A binding site made largely of β-strands poses an awkward chemical problem. It offers exposed backbone, charged side chains and scattered nonpolar patches, and a binder must replace the water around each polar group it covers with a suitable partner. The site considered here, on a polyketide cyclase from Rhodococcus, was of this kind, and the binder was a nanobody. All structures and outcomes described here were predicted by computation, and none was measured.

Target sequence: MLESMKLSNDIEIVAPADAVWDVIGRRFDKIGDWATAVPSSVALPGSTTADEAPVAGRVCQTGIRMVPNVTEAIVAYDDSTRSLTYEATQKPRFLSVARNHWTVTPVDERRSMVSYDAEVTTRGVLGLLAGWWMLITLRRAGRQVLADLTHYVEHGVPSPRKQAQLERAARRGRHPTIHR

Starting nanobody: QVQLQESGGGLVQPGGSLRLSCAASGFTFKDARMYWVRQAPEKGLEWVSTINPDTGKVYYKDSVKGRFTVSRDNAKNTLYLQMNSLKPEDAAQYYCAKIFSPYDPKYPKGDPFAYRGQGTQVTVSS

Predicted structure:
């Protein structure tokens, strides 16, 4: 049995639409630079991209032991309308569909509305309370991503919580890649 | 299959009021983020407002804030735009719109408001 949930998140950001779109769309694979929920991210390898997207997708580290990474592929991308859709192709097995859509709409020359719409379909029957808690959790996660995005775009640096996360990773910097 | 039909336009004097309606069918209206957009003669589509289907929060273009109010009636599959204190610069063809997910095989690239009705004309005469 499949159960589908749809979530709509939005926020106004004090920045031009192209500046917001640079972060969300053109630098899709750099979500690890600003989102606390994604400690690190890399571009999905491959030469085939949807709709002239800058990358085929991304691999995001989650910091969650049971789901250490998620692979997300861009399935539609439109630079001219500042919109994209991506889908998790490697995800927890209880999820049959995990699809997200971003739209950046200019409010005026200096402000933008960002819409983040998620569709999640699960395998199996969720109880009423379990389904309700899952919906609350997904809404909170969506709002946190938008708050991290807003801070990053408006201030030019990651949120304080994200900065602390990045600094902890740097102190553990036992990997010699920095001088390569 | 998506159908949107706007109504309620007309001719008003500056400072007047109009209420636009948008009848929707062919999709689950209660789940849809809905938009009002407008187009003046020989100009492009201009975003006016958006309503979040989950929270009911409405976002407005600065030039209409405080004068325009969006509401929705999910039981009637209808979106409304109450326009007060109308100005000559508000004169336009008004559309309600729905954005498709780009994952939809019918997604029209280059047109974020491809699902809109035929529009209803608002004219403000001095």

Residues are numbered sequentially along each chain, not by an antibody scheme. Each mutant was made from, and compared with, the best design so far, called the template.

## Mutant 1: Y103S and Y107F

With Y103S and Y107F in CDR3, the modelled interface improved. Tyr103 had rested against target Val75, Glu87 and Arg99, whereas Ser103 made a backbone hydrogen bond to target Glu119. Tyr107 had only grazed target Asp78 and Ser83, but Phe107 packed against these and Ala76 and Tyr77, perhaps because it had no hydroxyl to accommodate. Neither substitution could be credited alone, and both entered the template.

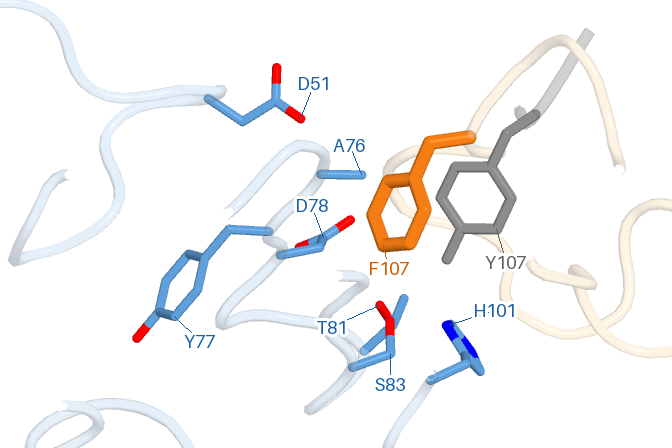
Y107F near target Ala76, Tyr77, Asp78 and Ser83, with the old side chain gray, the new one orange and target residues blue. Only one of the repeated predictions is pictured each time, with dashes for its possible hydrogen bonds; the discussion ignores those that don't recur across predictions.

## Mutant 2: R33T and N52S

The combination of R33T and N52S ranked far lower. Arg33 in CDR1 had formed salt bridges with target Asp10 and Asp117 and a hydrogen bond to the Asn9 backbone. Asn52 in CDR2 had hydrogen-bonded to target Asp10 and the Ser8 backbone. The mutant could not be placed reliably, plausibly because the shorter side chains could not span this polar network.

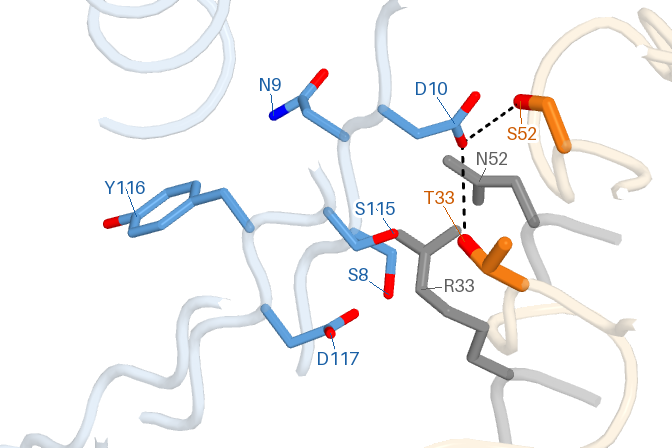
R33T and N52S with target Ser8, Asn9, Asp10 and Asp117.

## Mutant 3: P53V and S103K

Together, P53V and S103K were predicted to impair binding severely. Pro53 had lain against target Ser8, and Ser103 had bonded to target Glu119. Valine relaxes the backbone constraint of proline, and lysine adds length and charge, but without a dependable model of the complex the cause stayed unresolved.

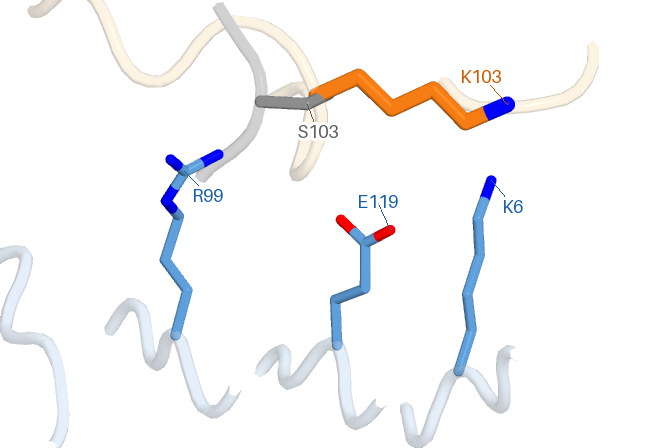
S103K with target Lys6, Arg99 and Glu119.

## Mutant 4: R33N and D111H

The mutant carrying R33N and D111H greatly underperformed in silico, and no credible binding mode emerged. Asp111 had scarcely reached target Thr81, whereas Arg33 had paired with target Asp10 and Asp117. Suspicion therefore fell on the short, neutral asparagine, although the histidine may have contributed.

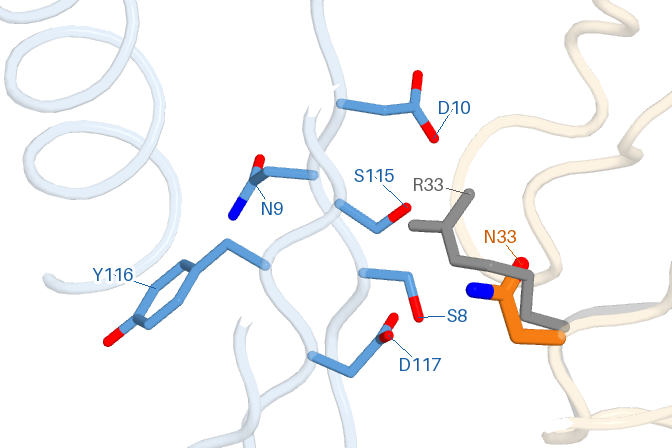
R33N, laid onto the earlier design's pose, with target Asn9, Asp10 and Asp117.

## Mutant 5: D54N and F100R

The modelled interface deteriorated with D54N and F100R. Asn54 stayed against target Leu7 and Ser8 but lost the aspartate's hydrogen bond to the Ser8 backbone and its salt bridge with target Arg139. Phe100 had covered target Thr85 and His101, while Arg100 found no lasting partner. A new salt bridge from binder Lys109 to target Asp51 apparently did not offset these losses.

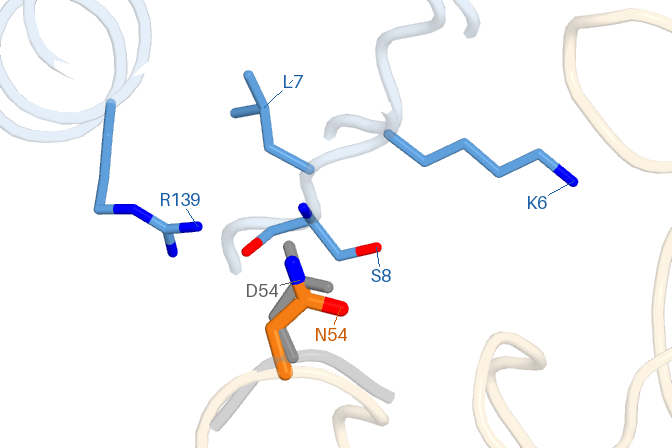
D54N with target Leu7, Ser8 and Arg139.

## Mutant 6: D54G and G110Y

Pairing D54G with G110Y was predicted to destabilize the complex. Gly54 gave up the contacts with target Leu7, Ser8 and Arg139. The backbone of Gly110 had hydrogen-bonded to target Asp78, whereas Tyr110 merely brushed target Asp51, Val75, Ala76 and Tyr77. Both loops thus lost polar contacts, and either change could have been responsible.

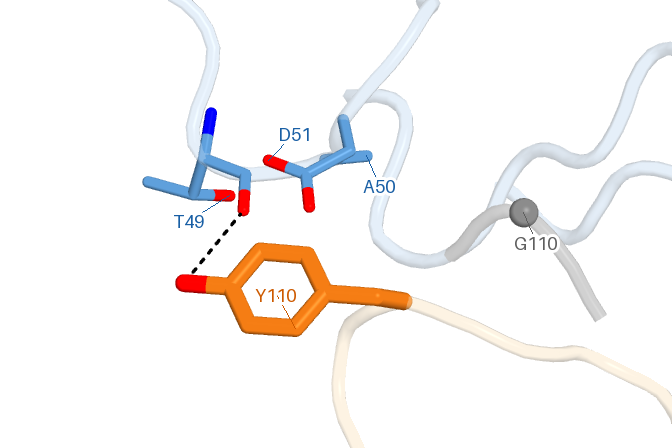
G110Y, with the old binder laid onto the new pose, near target Thr49, Ala50 and Asp51.

## Mutant 7: N52L

The single substitution N52L ranked far below the template and left the binding geometry uncertain. Leucine is close to asparagine in size but lacks the amide suited to hydrogen bonding with target Asp10 and the Ser8 backbone. This position therefore seemed to require polarity as well as fit.

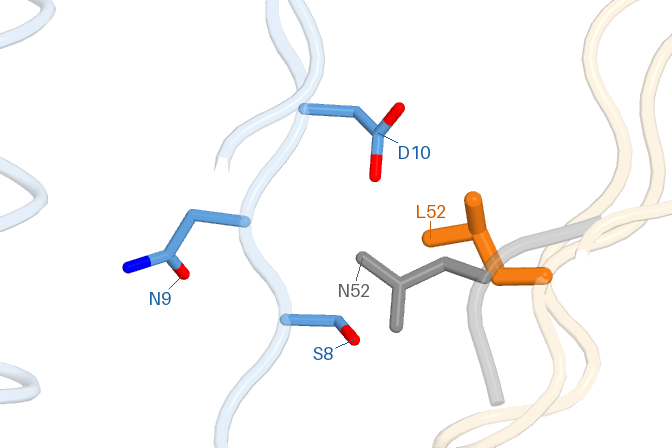
N52L with target Ser8, Asn9 and Asp10.

## Mutant 8: R33K and F107L

R33K with F107L was predicted to destabilize the complex markedly. Lys33 kept the salt bridges to target Asp10 and Asp117, but hydrogen-bonded to target Ser8 and Ser115 in place of the Asn9 backbone. Leu107 still touched target Ala76, Tyr77 and Ser83, though no longer Asp78. Conserving charge and hydrophobicity was insufficient, which suggested that the flat guanidinium, the aromatic ring or both mattered.

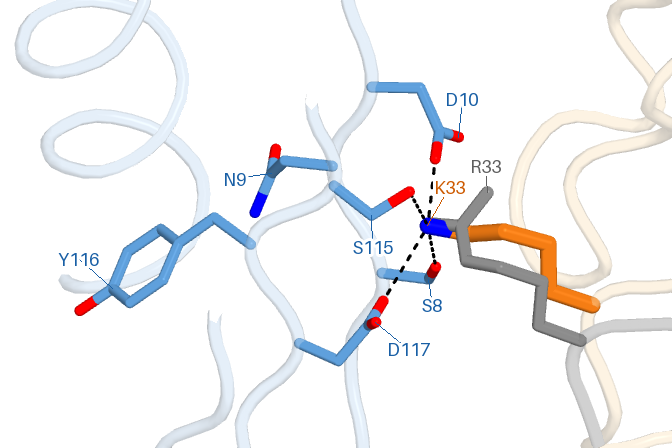
R33K with target Ser8, Asp10, Ser115 and Asp117.

## Mutant 9: S101G

With S101G alone, the modelled interface improved greatly. Ser101 had made no steady contact, and Gly101 only skimmed target Thr85 and His101, so local contacts explained little. Elsewhere, binder Arg33 gained a hydrogen bond to target Ser115 and binder Tyr35 engaged target Thr105, while the backbone of binder Ser103 released target Glu119. Glycine's small size and conformational freedom may have let CDR3 settle more comfortably. This mutant became the template.

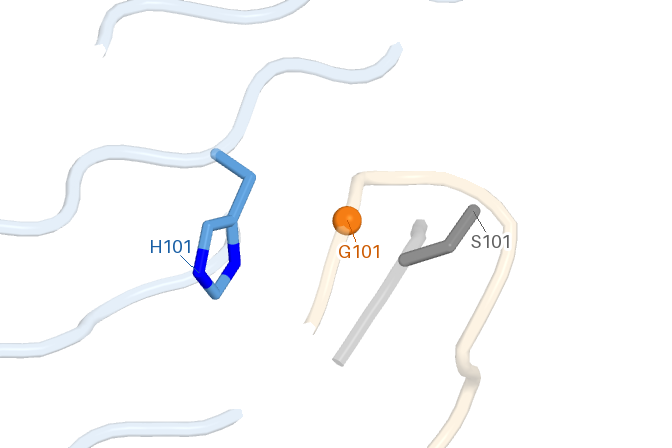
S101G beside target His101.

## Mutant 10: Y59F and S103I

Introducing Y59F and S103I was predicted to impair binding. Phe59 retained the packing against target Asp10 and Met113 but, lacking a hydroxyl, lost the hydrogen bonds to Asp10. Ile103 touched target Lys6 and bonded to target Glu119 through its backbone, where serine had used its side chain. Each substitution removed a hydroxyl from beside a carboxylate, a likely cost in either place.

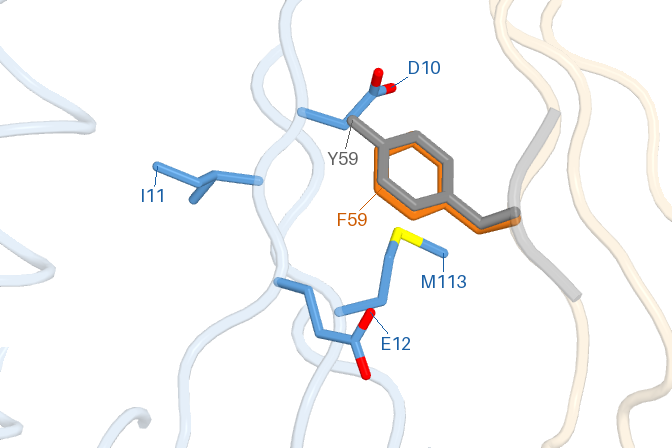
Y59F with target Asp10, Ile11, Glu12 and Met113.

## Mutant 11: D54Y and F107N

The mutant with D54Y and F107N ranked much lower. Tyr54 leaned on target Lys6 and Ser8 without the former bonds to the Ser8 backbone and Arg139. Phe107 had spread across target Ala76, Tyr77, Asp78, Ser83, Leu84 and His101, whereas Asn107 offered only a hydrogen bond to Ser83. That was probably a poor exchange, though the substitutions were not separated.

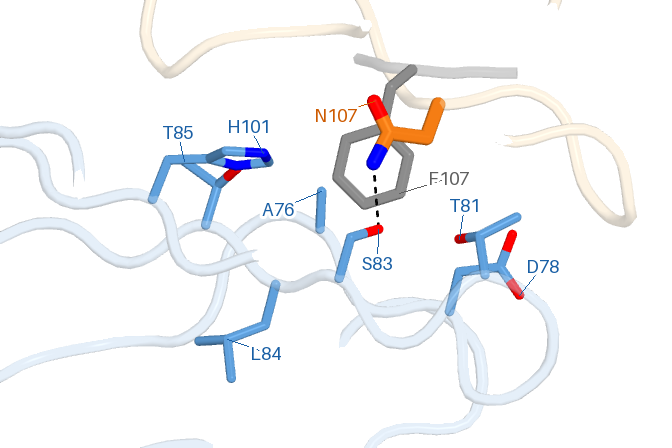
F107N with target Ala76, Asp78, Ser83, Leu84 and His101.

## Mutant 12: D54Y and K109Y

When D54Y was combined with K109Y, the modelled interface deteriorated sharply. Tyr54 again offered packing alone. Lys109 had formed a salt bridge with target Asp51 and lain against Asp78, but neutral Tyr109 hardly met this acidic surface. Binder Arg33 and Asn52 also lost their hydrogen bonds to the target backbone, suggesting that the disturbance spread into the central polar network.

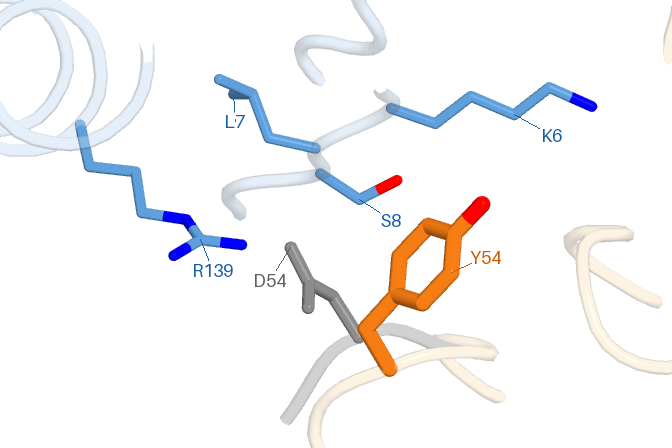
D54Y with target Lys6, Leu7, Ser8 and Arg139.

## Mutant 13: S103Y and F107Y

Restoring the original tyrosines through S103Y and F107Y gave a mutant that underperformed heavily in silico. Tyr103 touched target Glu119 without hydrogen bonding, and Tyr107 held none of phenylalanine's contacts steadily. The earlier pair of substitutions thus remained valuable alongside Gly101, possibly because an added hydroxyl kept the ring at 107 from seating.

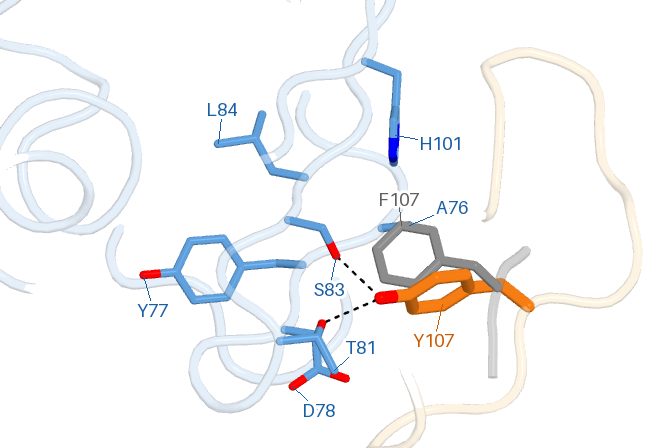
F107Y with target Ala76, Tyr77, Asp78 and Ser83.

## Mutant 14: D54K

The charge reversal D54K left predicted binding essentially unchanged, and the template was retained. Lys54 lay against target Lys6 and Ser8, with neither the salt bridge to Arg139 nor the hydrogen bond to the Ser8 backbone. Those bonds therefore appeared dispensable or replaceable, a warning against blaming their loss for the earlier double mutants.

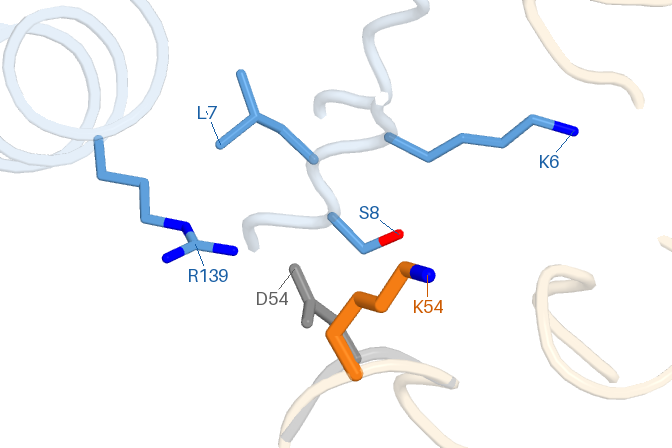
D54K with target Lys6, Ser8 and Arg139.

## Mutant 15: Y59A and G110Y

Y59A and G110Y were together predicted to impair binding strongly, and no trustworthy arrangement of the complex was found. Alanine lacked both the ring that had covered target Met113 and the hydroxyl that had engaged target Asp10. Tyrosine at 110 may also have disturbed the backbone bond to target Asp78.

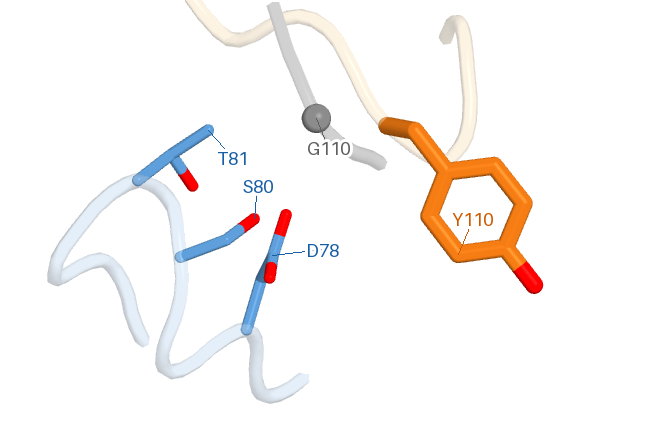
G110Y, laid onto the earlier design's pose, with target Asp78, Ser80 and Thr81.

## Mutant 16: G110L and P112Y

With G110L and P112Y, the design ranked far lower. Leu110 touched target Ala76 but lost the backbone bond to Asp78, while Tyr112 extended proline's contact with target Thr81 to Ser83 and Thr103. The nanobody shifted, and its Arg33 lost the hydrogen bond to target Ser115. The added bulk seemed to gain local packing at the expense of overall fit.

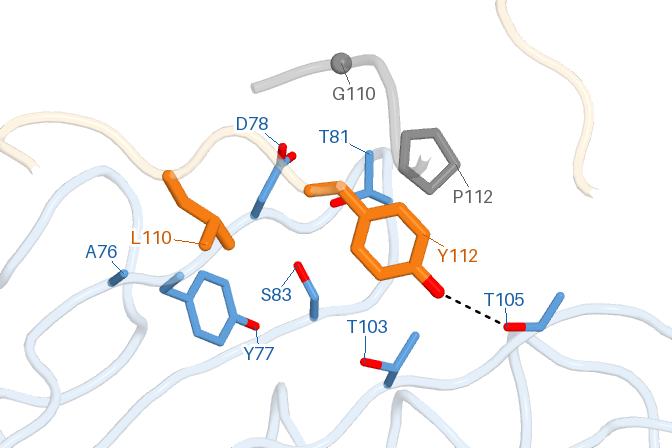
G110L and P112Y with target Ala76, Asp78, Thr81, Ser83 and Thr103.

## Mutant 17: Y35T and D54Q

The mutant bearing Y35T and D54Q outperformed the template in silico. Gln54 gave up the salt bridge with target Arg139 but hydrogen-bonded to the backbone of target Lys6 as well as Ser8, and packed against Leu7 and Ser8. Thr35 lost tyrosine's contacts with target Thr105, while binder Tyr59 gained packing against target Ile11. Glutamine's longer reach and amide plausibly suited the exposed strand, although its contribution was not isolated. Both substitutions were kept.

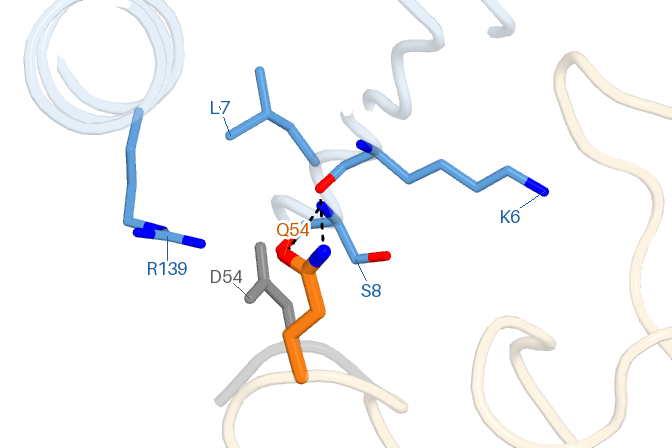
D54Q with target Lys6, Leu7, Ser8 and Arg139.

## What the predictions favored

Mutant 17 was the best design overall. It carried Y35T, D54Q, S101G, Y103S and Y107F, ranked far above the starting nanobody and had a confidently predicted interface.

Final nanobody: QVQLQESGGGLVQPGGSLRLSCAASGFTFKDARMTWVRQAPEKGLEWVSTINPQTGKVYYKDSVKGRFTVSRDNAKNTLYLQMNSLKPEDAAQYYCAKIFGPSDPKFPKGDPFAYRGQGTQVTVSS

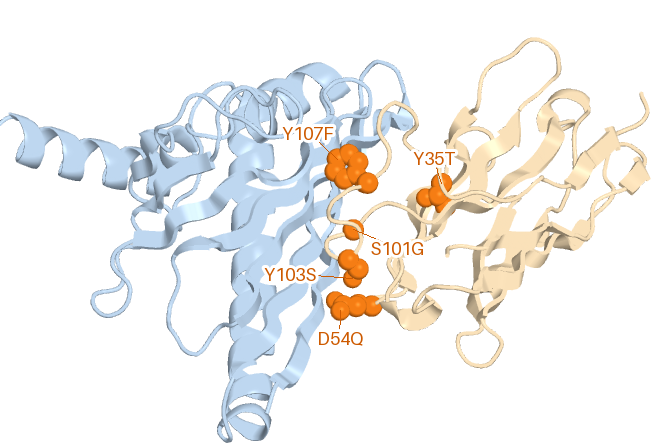
The final complex, with the target pale blue, the binder pale orange and side chains that differ from the start as orange spheres.

The predictions favored a polar core in which binder Arg33, Asn52 and Tyr59 surrounded target Asp10, with the arginine also reaching target Asp117. Only the preference for Asn52 was tested alone. Binder position 54 was more permissive: lysine matched aspartate, and the best design used glutamine to engage the target backbone. Binder position 35 did not need an aromatic ring.

In CDR3, they favored glycine at 101, a small hydroxyl side chain at 103 facing target Glu119, and phenylalanine at 107 over the target patch around Ala76, Tyr77 and Leu84. The best design also kept Lys109 paired with target Asp51, Gly110 bonded to target Asp78 and Pro112 against target Thr81.

The changes to avoid, judged mostly from paired substitutions, were replacing Arg33 even with lysine, removing the hydrogen-bonding groups at 52 or 59, making 107 smaller or more polar, and adding bulk at 110 and 112.